# Tuning a minibinder against a SnoaL-like protein

The target was a SnoaL-like domain-containing protein from Actinomycetes.

Target sequence: MSTPPTTVLDRYVGLADRVVTDPAILETELANIFAPDATVDIAGTPVTGFPAILGFYRRFITMFADSRHLWQTTVDPDGTLRAEWAASFRTPDGRLGVVAGVETAELDEGGLIVSLVNTYTVPPSVRR

Starting minibinder sequence: MSKKEMKEELKMLSKALKVLEEAIDKTEKKVEEGDEDYEEILDDLDEIYWKAQIKYFAIEEELKQ

Here is the predicted structure of the unmutated complex.
């Protein structure tokens, strides 16, 4: 088996589908992904510090009943991680949607994400 | 942003989300009736609603700090 190492950003993106149907794992998994003083900026409004990041994601995942992500990561020479991602999702009222973007992550010395920024490349659209 | 400003922003976003939900519901009915001109409007409303929800959640958590 020949694969590149799984990065912390791969774990972050891969977590997204799991937490929608199993929110109980969110705190433990995010604590192994984010630095305590990290900042997350999903759509232009940053959230700073682990307690706020956890609270934000607890609310954010309520937007979905189900999701499925596809992604690819790259690592810059300075260690910055980049993921091009796309997802399908279902809203709690049953509508299907798609969305895509690019996430970048800066890491601390311990390999935890200290800065995560998402930029949408395909804005969310929802169909019946 | 001060705590007072954050509370005012949440009030505005709450009102906006309620209006967007109603507009989405009505626009969906137009699309269901076969009015394809409203499909692009529905897409735009969904995008605005999504971004407004994320902003609401983010400000809500920052206010707690």
């Amino acid at each position: 088996m020949s694969t590149p190492p799984t990065t912390v950003l791969d774990r972050y993106v891969g977590l997204a589908d799991r937490v929608v149907t199993d929110p109980a794992i969110l705190e433990t998994e995010l604590a192994n992904i984010f630095a305590p003083d990290a900042t997350v900026d999903i759509a232009g409004t940053p959230v700073t510090g682990f307690p706020a990041i956890l609270g934000f994601y607890r609310r954010f995942i309520t937007m979905f009943a189900d999701s499925r992500h596809l992604w690819q990561t790259t690592v810059d020479p300075d260690g910055t991680l980049r993921a091009e991602w796309a997802a399908s999702f279902r809203t709690p009222d049953g509508r299907l949607g798609v969305v895509a973007g690019v996430e970048t992550a800066e890491l601390d010395e311990g390999g935890l994400i200290v800065s995560l920024v998402n930029t949408y490349t395909v804005p969310p659209s929802v169909r019946r | 942003m001060s705590k007072k400003e954050m509370k005012e922003e949440l009030k505005m976003l709450s009102k906006a989300l309620k209006v967007l939900e109603e507009a989405i519901d009505k626009t969906e009915k137009k699309v269901e009736e076969g009015d394809e001109d409203y499909e692009e409007i529905l897409d735009d409303l969904d995008e605005i609603y999504w971004k407004a929800q994320i902003k609401y959640f983010a400000i809500e958590e920052e206010l707690k700090q």

All structures were computed, and every outcome came from comparing the scores of predicted interfaces rather than from measurement.

## Candidate 1: E47I and F57Y

In the binder's second helix, Glu47 rested against target Pro123, while Phe57 sat among target Phe56, Arg59, Phe60 and Met63. Changing both gave a far poorer predicted binder, so the starting design remained the parent sequence. The candidate could not be placed reliably on the target, and neither change could be blamed individually.

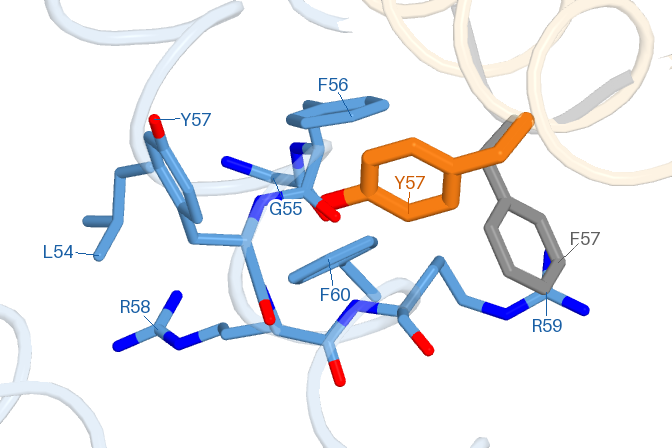
F57Y overlaid on the parent's pose, with the old side chain in gray, the new one in orange, and target residues including Phe56, Arg59 and Phe60 in blue. Only one of the repeated predictions is pictured each time, with dashes for its possible hydrogen bonds; some don't hold up in repeat predictions, and the text doesn't count them.

## Candidate 2: D46N

Binder Asp46, in the second helix, formed a salt bridge with target Arg95 and touched target Val126. Its neutral counterpart was predicted to improve binding, and D46N entered the parent sequence. Asn46 kept the Val126 contact and added a hydrogen bond to that residue's backbone, while binder Asp25 paired with Arg95. The amide probably helped because it can donate a hydrogen bond, which a charged aspartate cannot.

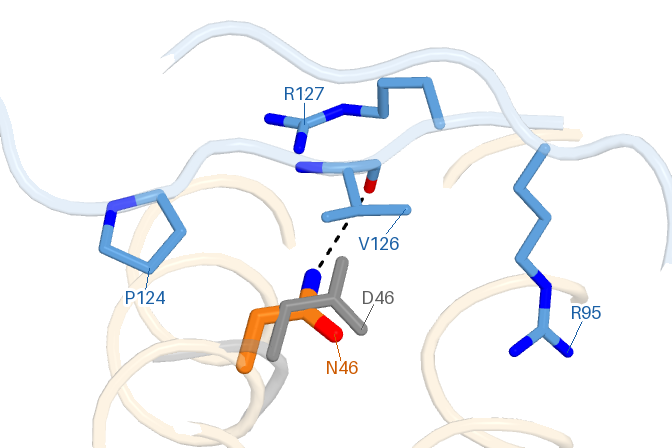
D46N beside target Arg95 and Val126.

## Candidate 3: E47W and E60W

Tryptophans replaced binder Glu47, next to target Pro123, and binder Glu60, the salt bridge partner of target Arg59. This candidate was far inferior by the score and was dropped. No dependable binding geometry emerged; added bulk or the lost charge pair could have been responsible.

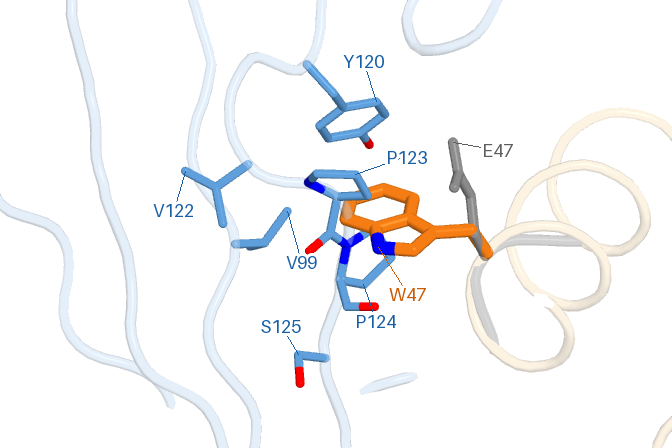
E47W overlaid on the parent's pose near target Pro123 and Pro124.

## Candidate 4: Y56H

Tyr56, on the binder's second helix, only grazed target Arg59. Histidine left predicted binding about the same and was not adopted. His56 made no lasting target contact, suggesting that this position contributed little.

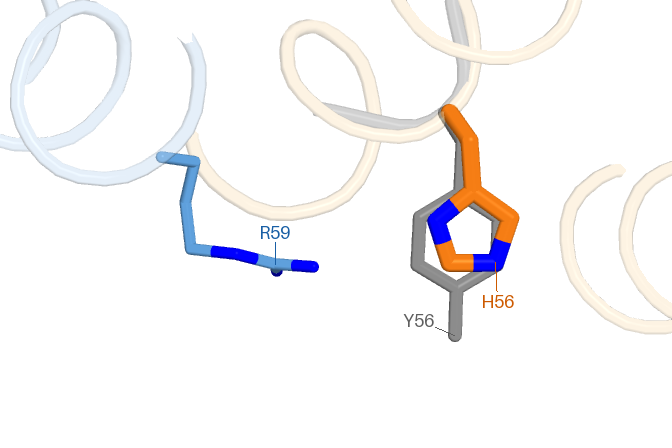
Y56H near target Arg59.

## Candidate 5: E28W and I54V

Glu28, in the binder's first helix, formed a salt bridge with target Arg95. Ile54, in the second, nestled against target Ile42, Ala43, Phe56 and Phe60. Together the changes were predicted to weaken binding greatly and were discarded. The pose was uncertain, leaving both the lost charge and the shortened hydrophobic side chain as suspects.

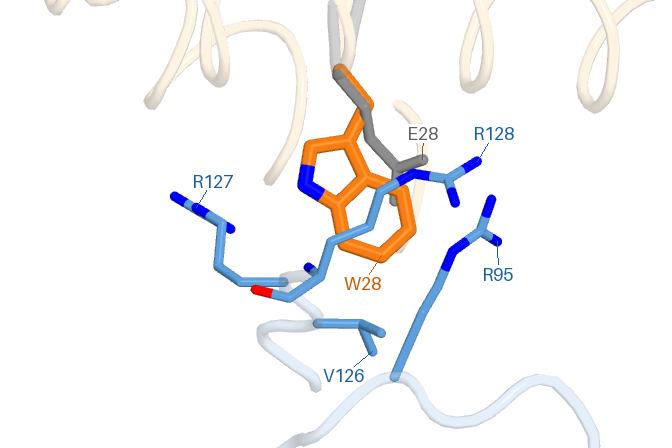
E28W overlaid on the parent's pose near target Arg95 and Arg128.

## Candidate 6: N46V

Binder Asn46 lay against target Val126 and hydrogen-bonded to its backbone. With valine there, the design was expected to be a much weaker binder, so asparagine stayed. Val46 touched target Pro124, Ser125 and Val126, but its side chain could not form the hydrogen bond. Like the comparison with aspartate, this suggested that the position favored a donor.

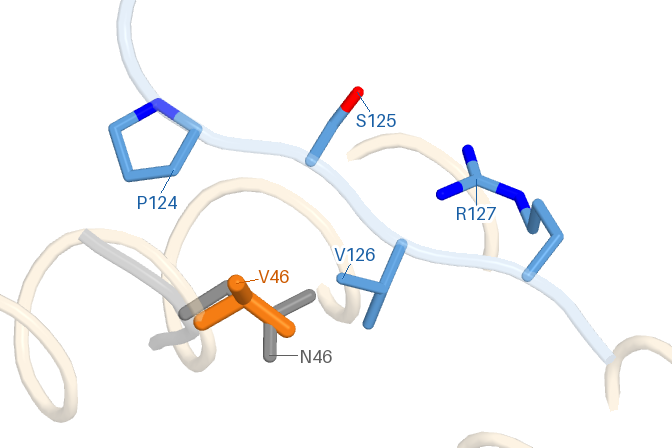
N46V alongside target Pro124, Ser125 and Val126.

## Candidate 7: W50F

Trp50 reached from the binder's second helix to target Met63, Phe64, Phe89, Val99, Tyr120 and Pro124, and hydrogen-bonded to Tyr120. Phenylalanine was predicted to impair binding severely and was rejected. Phe50 retained only Met63, Phe64 and Pro124. The smaller ring probably underfilled the pocket, and it lacked the indole NH for the hydrogen bond.

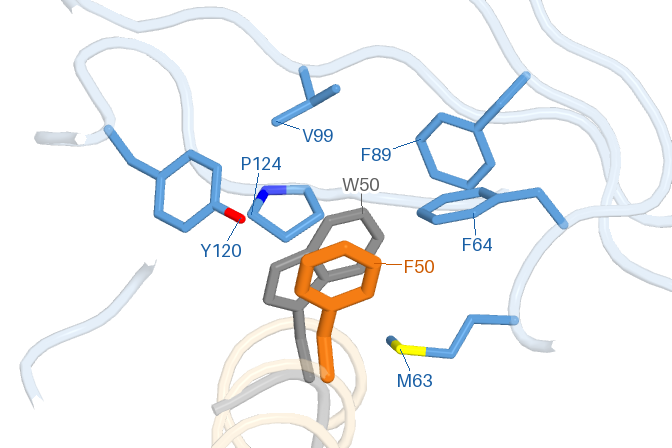
W50F among target Met63, Phe64, Phe89 and Tyr120.

## Candidate 8: F57Q

Binder Phe57 lay against target Phe56, Arg59, Phe60 and Met63. Glutamine made a far poorer predicted binder, and the parent sequence stood. No trustworthy pose was available to inspect, but a polar amide was probably a poor substitute for an aromatic ring on this largely hydrophobic patch.

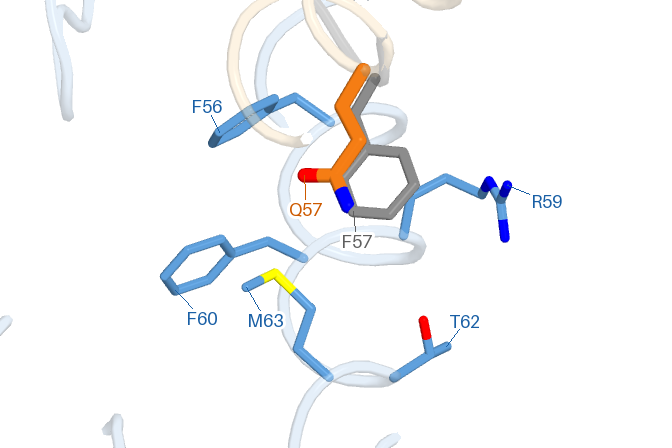
F57Q overlaid on the parent's pose near target Phe56, Phe60 and Met63.

## Candidate 9: E39W and Q53G

In the binder's second helix, Glu39 brushed target Arg127 and Gln53 leaned on target Met63. The double change was far inferior by the score and was not kept. Its placement was unreliable. Glycine may have loosened the helix while removing a contact, though the tryptophan could also have been at fault.

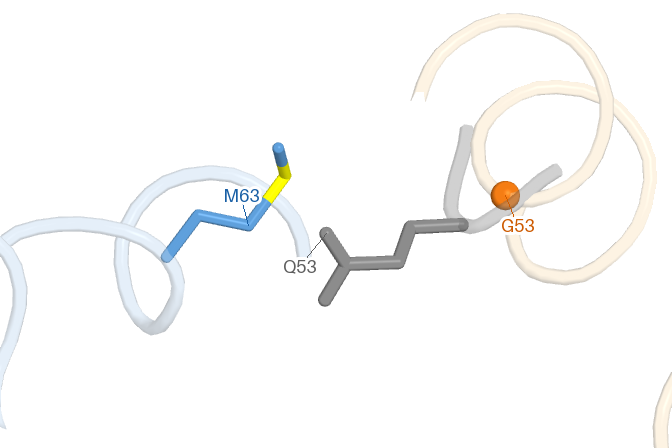
Q53G overlaid on the parent's pose beside target Met63.

## Candidate 10: E32R and E61Y

Glu32, in the binder's first helix, paired with target Arg128, while Glu61, late in the second, touched target Ala52, Gly55 and Phe56. The result was expected to be a much weaker binder and was set aside. Without a credible pose, charge repulsion at position 32 and crowding at position 61 remained only possibilities.

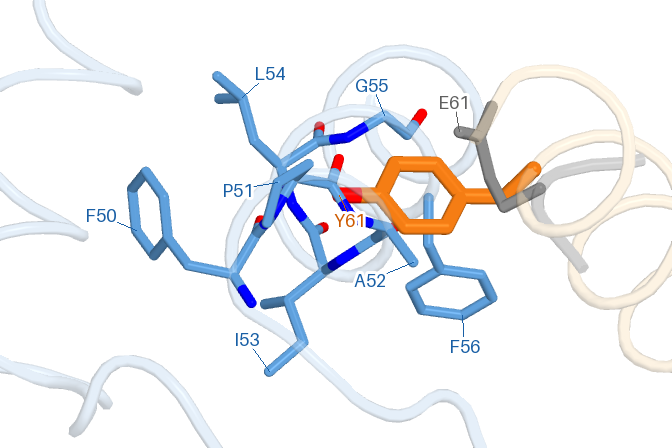
E61Y overlaid on the parent's pose near target Ala52, Gly55 and Phe56.

## Candidate 11: D43Y

Binder Asp43, in the second helix, made a hydrogen bond to target Ser125 and a salt bridge with target Arg127. Tyrosine was predicted to weaken binding sharply, so aspartate stayed. Tyr43 touched target Pro123 and Ser125 but made neither polar link, and binder Asn46 lost its backbone hydrogen bond. The ring's contacts apparently could not repay those losses.

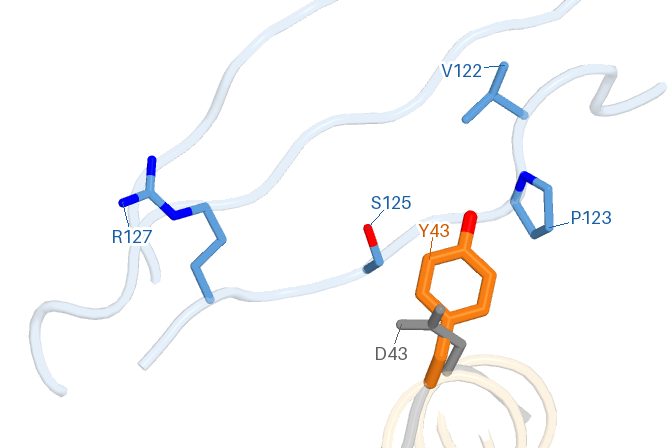
D43Y near target Pro123, Ser125 and Arg127.

## Candidate 12: E47I

Binder Glu47, which rested on target Pro123, was now changed alone. The candidate was roughly level with the parent sequence by the score and was not carried forward. Ile47 touched target Pro123 and Pro124. This tolerance pointed to F57Y as the likelier problem in candidate 1, although that candidate had a different parent sequence.

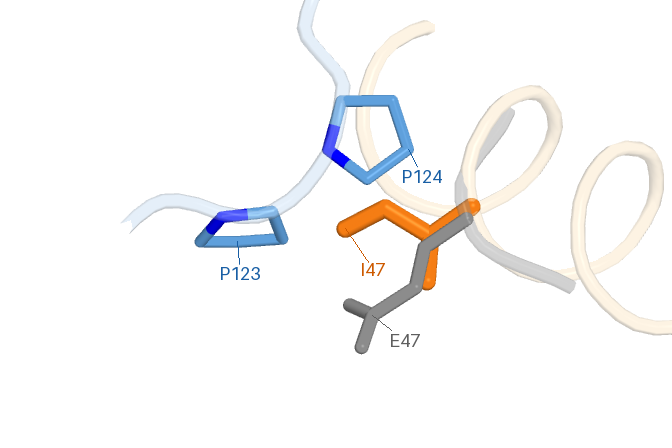
E47I beside target Pro123 and Pro124.

## Candidate 13: I24M

Ile24, in the binder's first helix, had only a glancing contact with target Arg95. Methionine gave a poorer predicted binder and was dropped. Met24 found no consistent target partner, and binder Leu42 lost touch with target Arg127. These contacts did not clearly explain the decline.

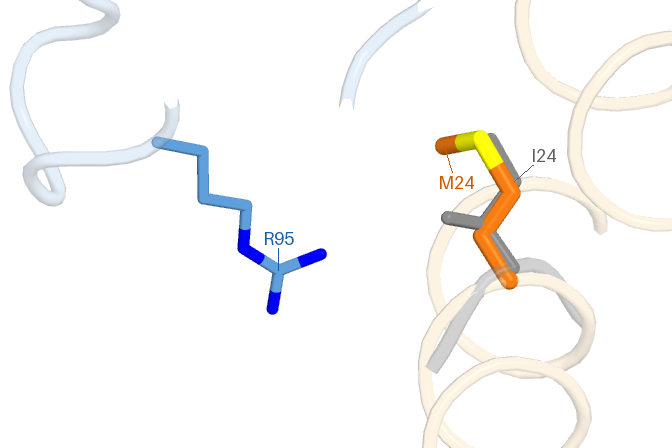
I24M near target Arg95.

## Candidate 14: K51R

Binder Lys51, in the second helix, scarcely reached target Ala43. Arginine preserved the charge, yet it was predicted to impair binding greatly and was rejected. The complex could not be modelled with confidence, and lysine's marginal contact offered no explanation.

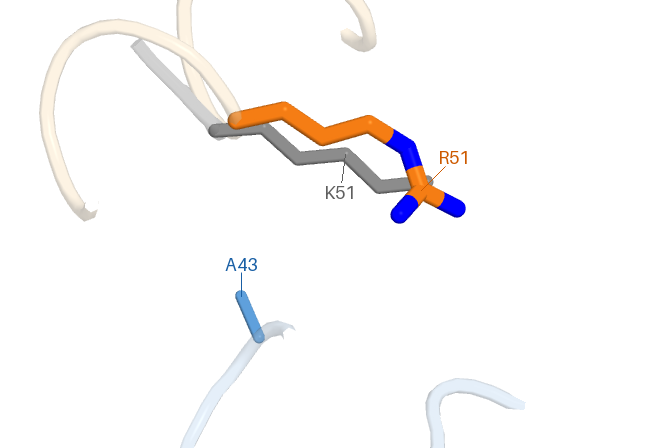
K51R overlaid on the parent's pose near target Ala43.

## Candidate 15: I24T and Q53N

Binder Ile24 skimmed target Arg95, and binder Gln53 lay against target Met63. The pair of changes proved far inferior by the score, leaving the parent sequence in place. Neither new residue held a target contact; binder Trp50 also lost target Val99, and binder Ile54 lost target Ile42. Asparagine may have been too short to reach Met63, but its effect was not separated from threonine's.

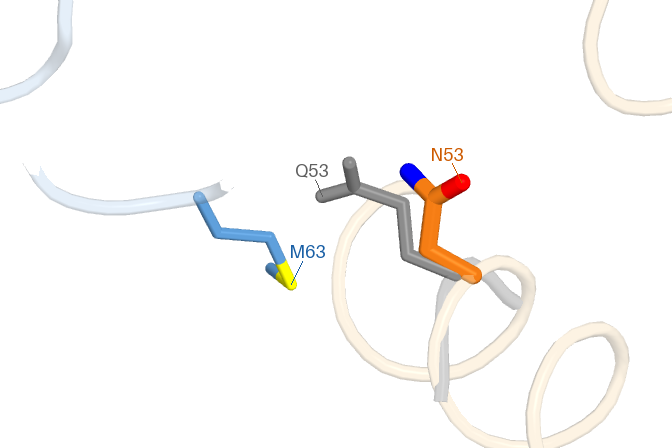
Q53N beside target Met63.

## Candidate 16: E61G

Binder Glu61 faced a target helix at Ala52, Gly55 and Phe56. Removing its side chain was predicted to strengthen binding, and E61G joined the parent sequence. Gly61 only grazed Ala52 and Phe56, but binder Glu60 settled against target Arg59, and binder Glu62 hydrogen-bonded to the backbone of target Thr48. A long, charged side chain had probably suited this close, nonpolar surface poorly.

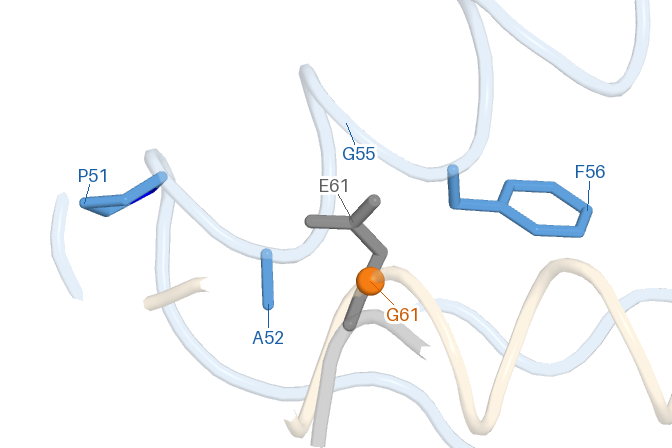
E61G facing target Ala52, Gly55 and Phe56.

## Candidate 17: S2T and G61A

Ser2, in the binder's N-terminal loop, had no persistent target contact, and binder Gly61 lightly brushed target Ala52 and Phe56. The candidate was a better predicted binder, and both changes were carried forward. Thr2 still had no steady partner, whereas Ala61 fitted against Ala52 and Phe56. Alanine's small methyl group and preference for helices offered a plausible reason, though neither change was tested alone.

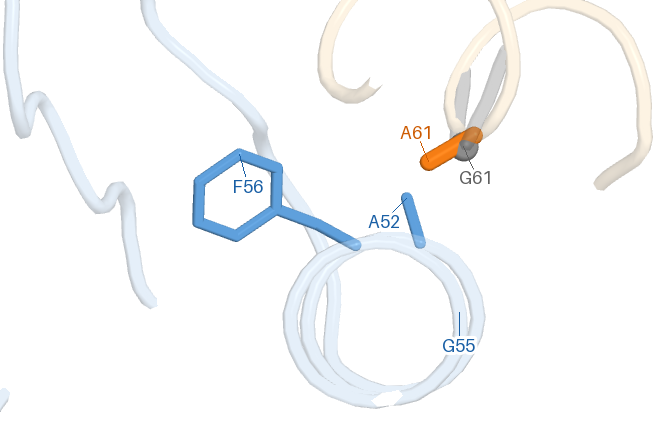
G61A facing target Ala52, Gly55 and Phe56.

## Candidate 18: W50F and A61E

Binder Trp50 occupied its hydrophobic pocket and hydrogen-bonded to target Tyr120, while binder Ala61 touched target Ala52 and Phe56. With both changed, the design was expected to be a far weaker binder and was discarded. Phe50 lost target Val99 and Tyr120, and Glu61 again met target Ala52, Gly55 and Phe56. Both residues had been disfavored in earlier single comparisons, so both may have contributed.

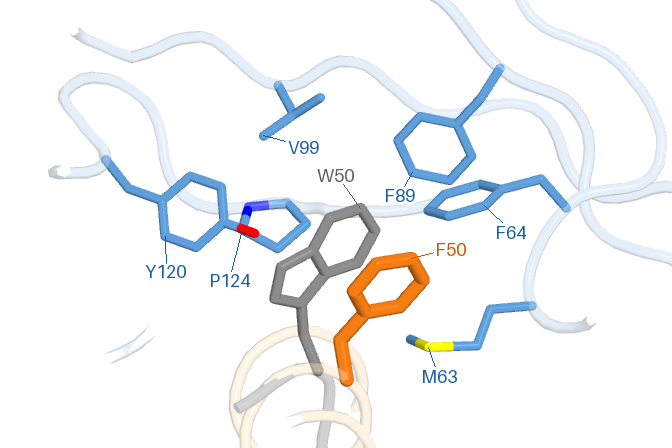
W50F among target Phe89, Val99, Tyr120 and Pro124.

## The resulting design

Candidate 17 was the best overall. It differed from the start by S2T, D46N and E61A, was far superior to it by the score, and had a confidently predicted interface.

Final sequence: MTKKEMKEELKMLSKALKVLEEAIDKTEKKVEEGDEDYEEILDDLNEIYWKAQIKYFAIEAELKQ

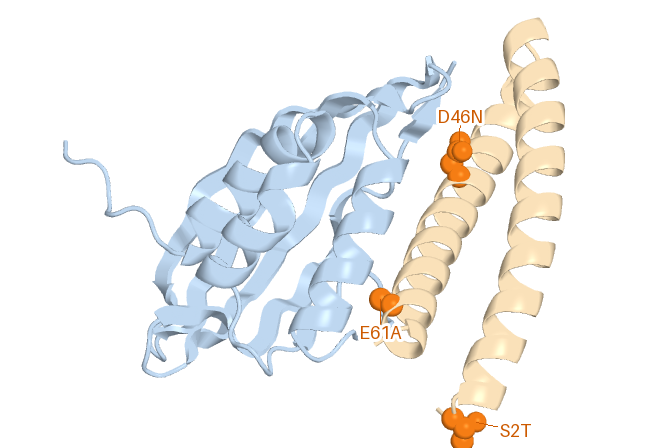
The whole final complex, with the target in pale blue, the binder in pale orange, and the side chains changed by S2T, D46N and E61A as orange spheres.

## What this target wants from a binder

The predictions favored a hydrophobic core on the binder's second helix. Position 50 called for tryptophan, which filled the pocket and hydrogen-bonded to target Tyr120. Binder Phe57 and Ile54 covered the patch around target Phe56 and Phe60, although Ile54 was never changed alone. At position 61, a small residue did best, with alanine in the top design.

Around that core, the models favored specific polar partners: asparagine at binder position 46 for the backbone of target Val126, and aspartate at 43 for target Arg127. Binder Asp25, Glu28 and Glu60 also paired with target arginines, though their individual value was not isolated.

The changes to avoid, according to the predictions, were a smaller ring at binder position 50, a polar amide at 57, glutamate at 61, and loss of the polar links at 43 and 46. Isoleucine at 47 and histidine at 56 were tolerated without gain. Sparse contact did not guarantee such freedom, however, since both I24M and K51R were predicted to weaken binding.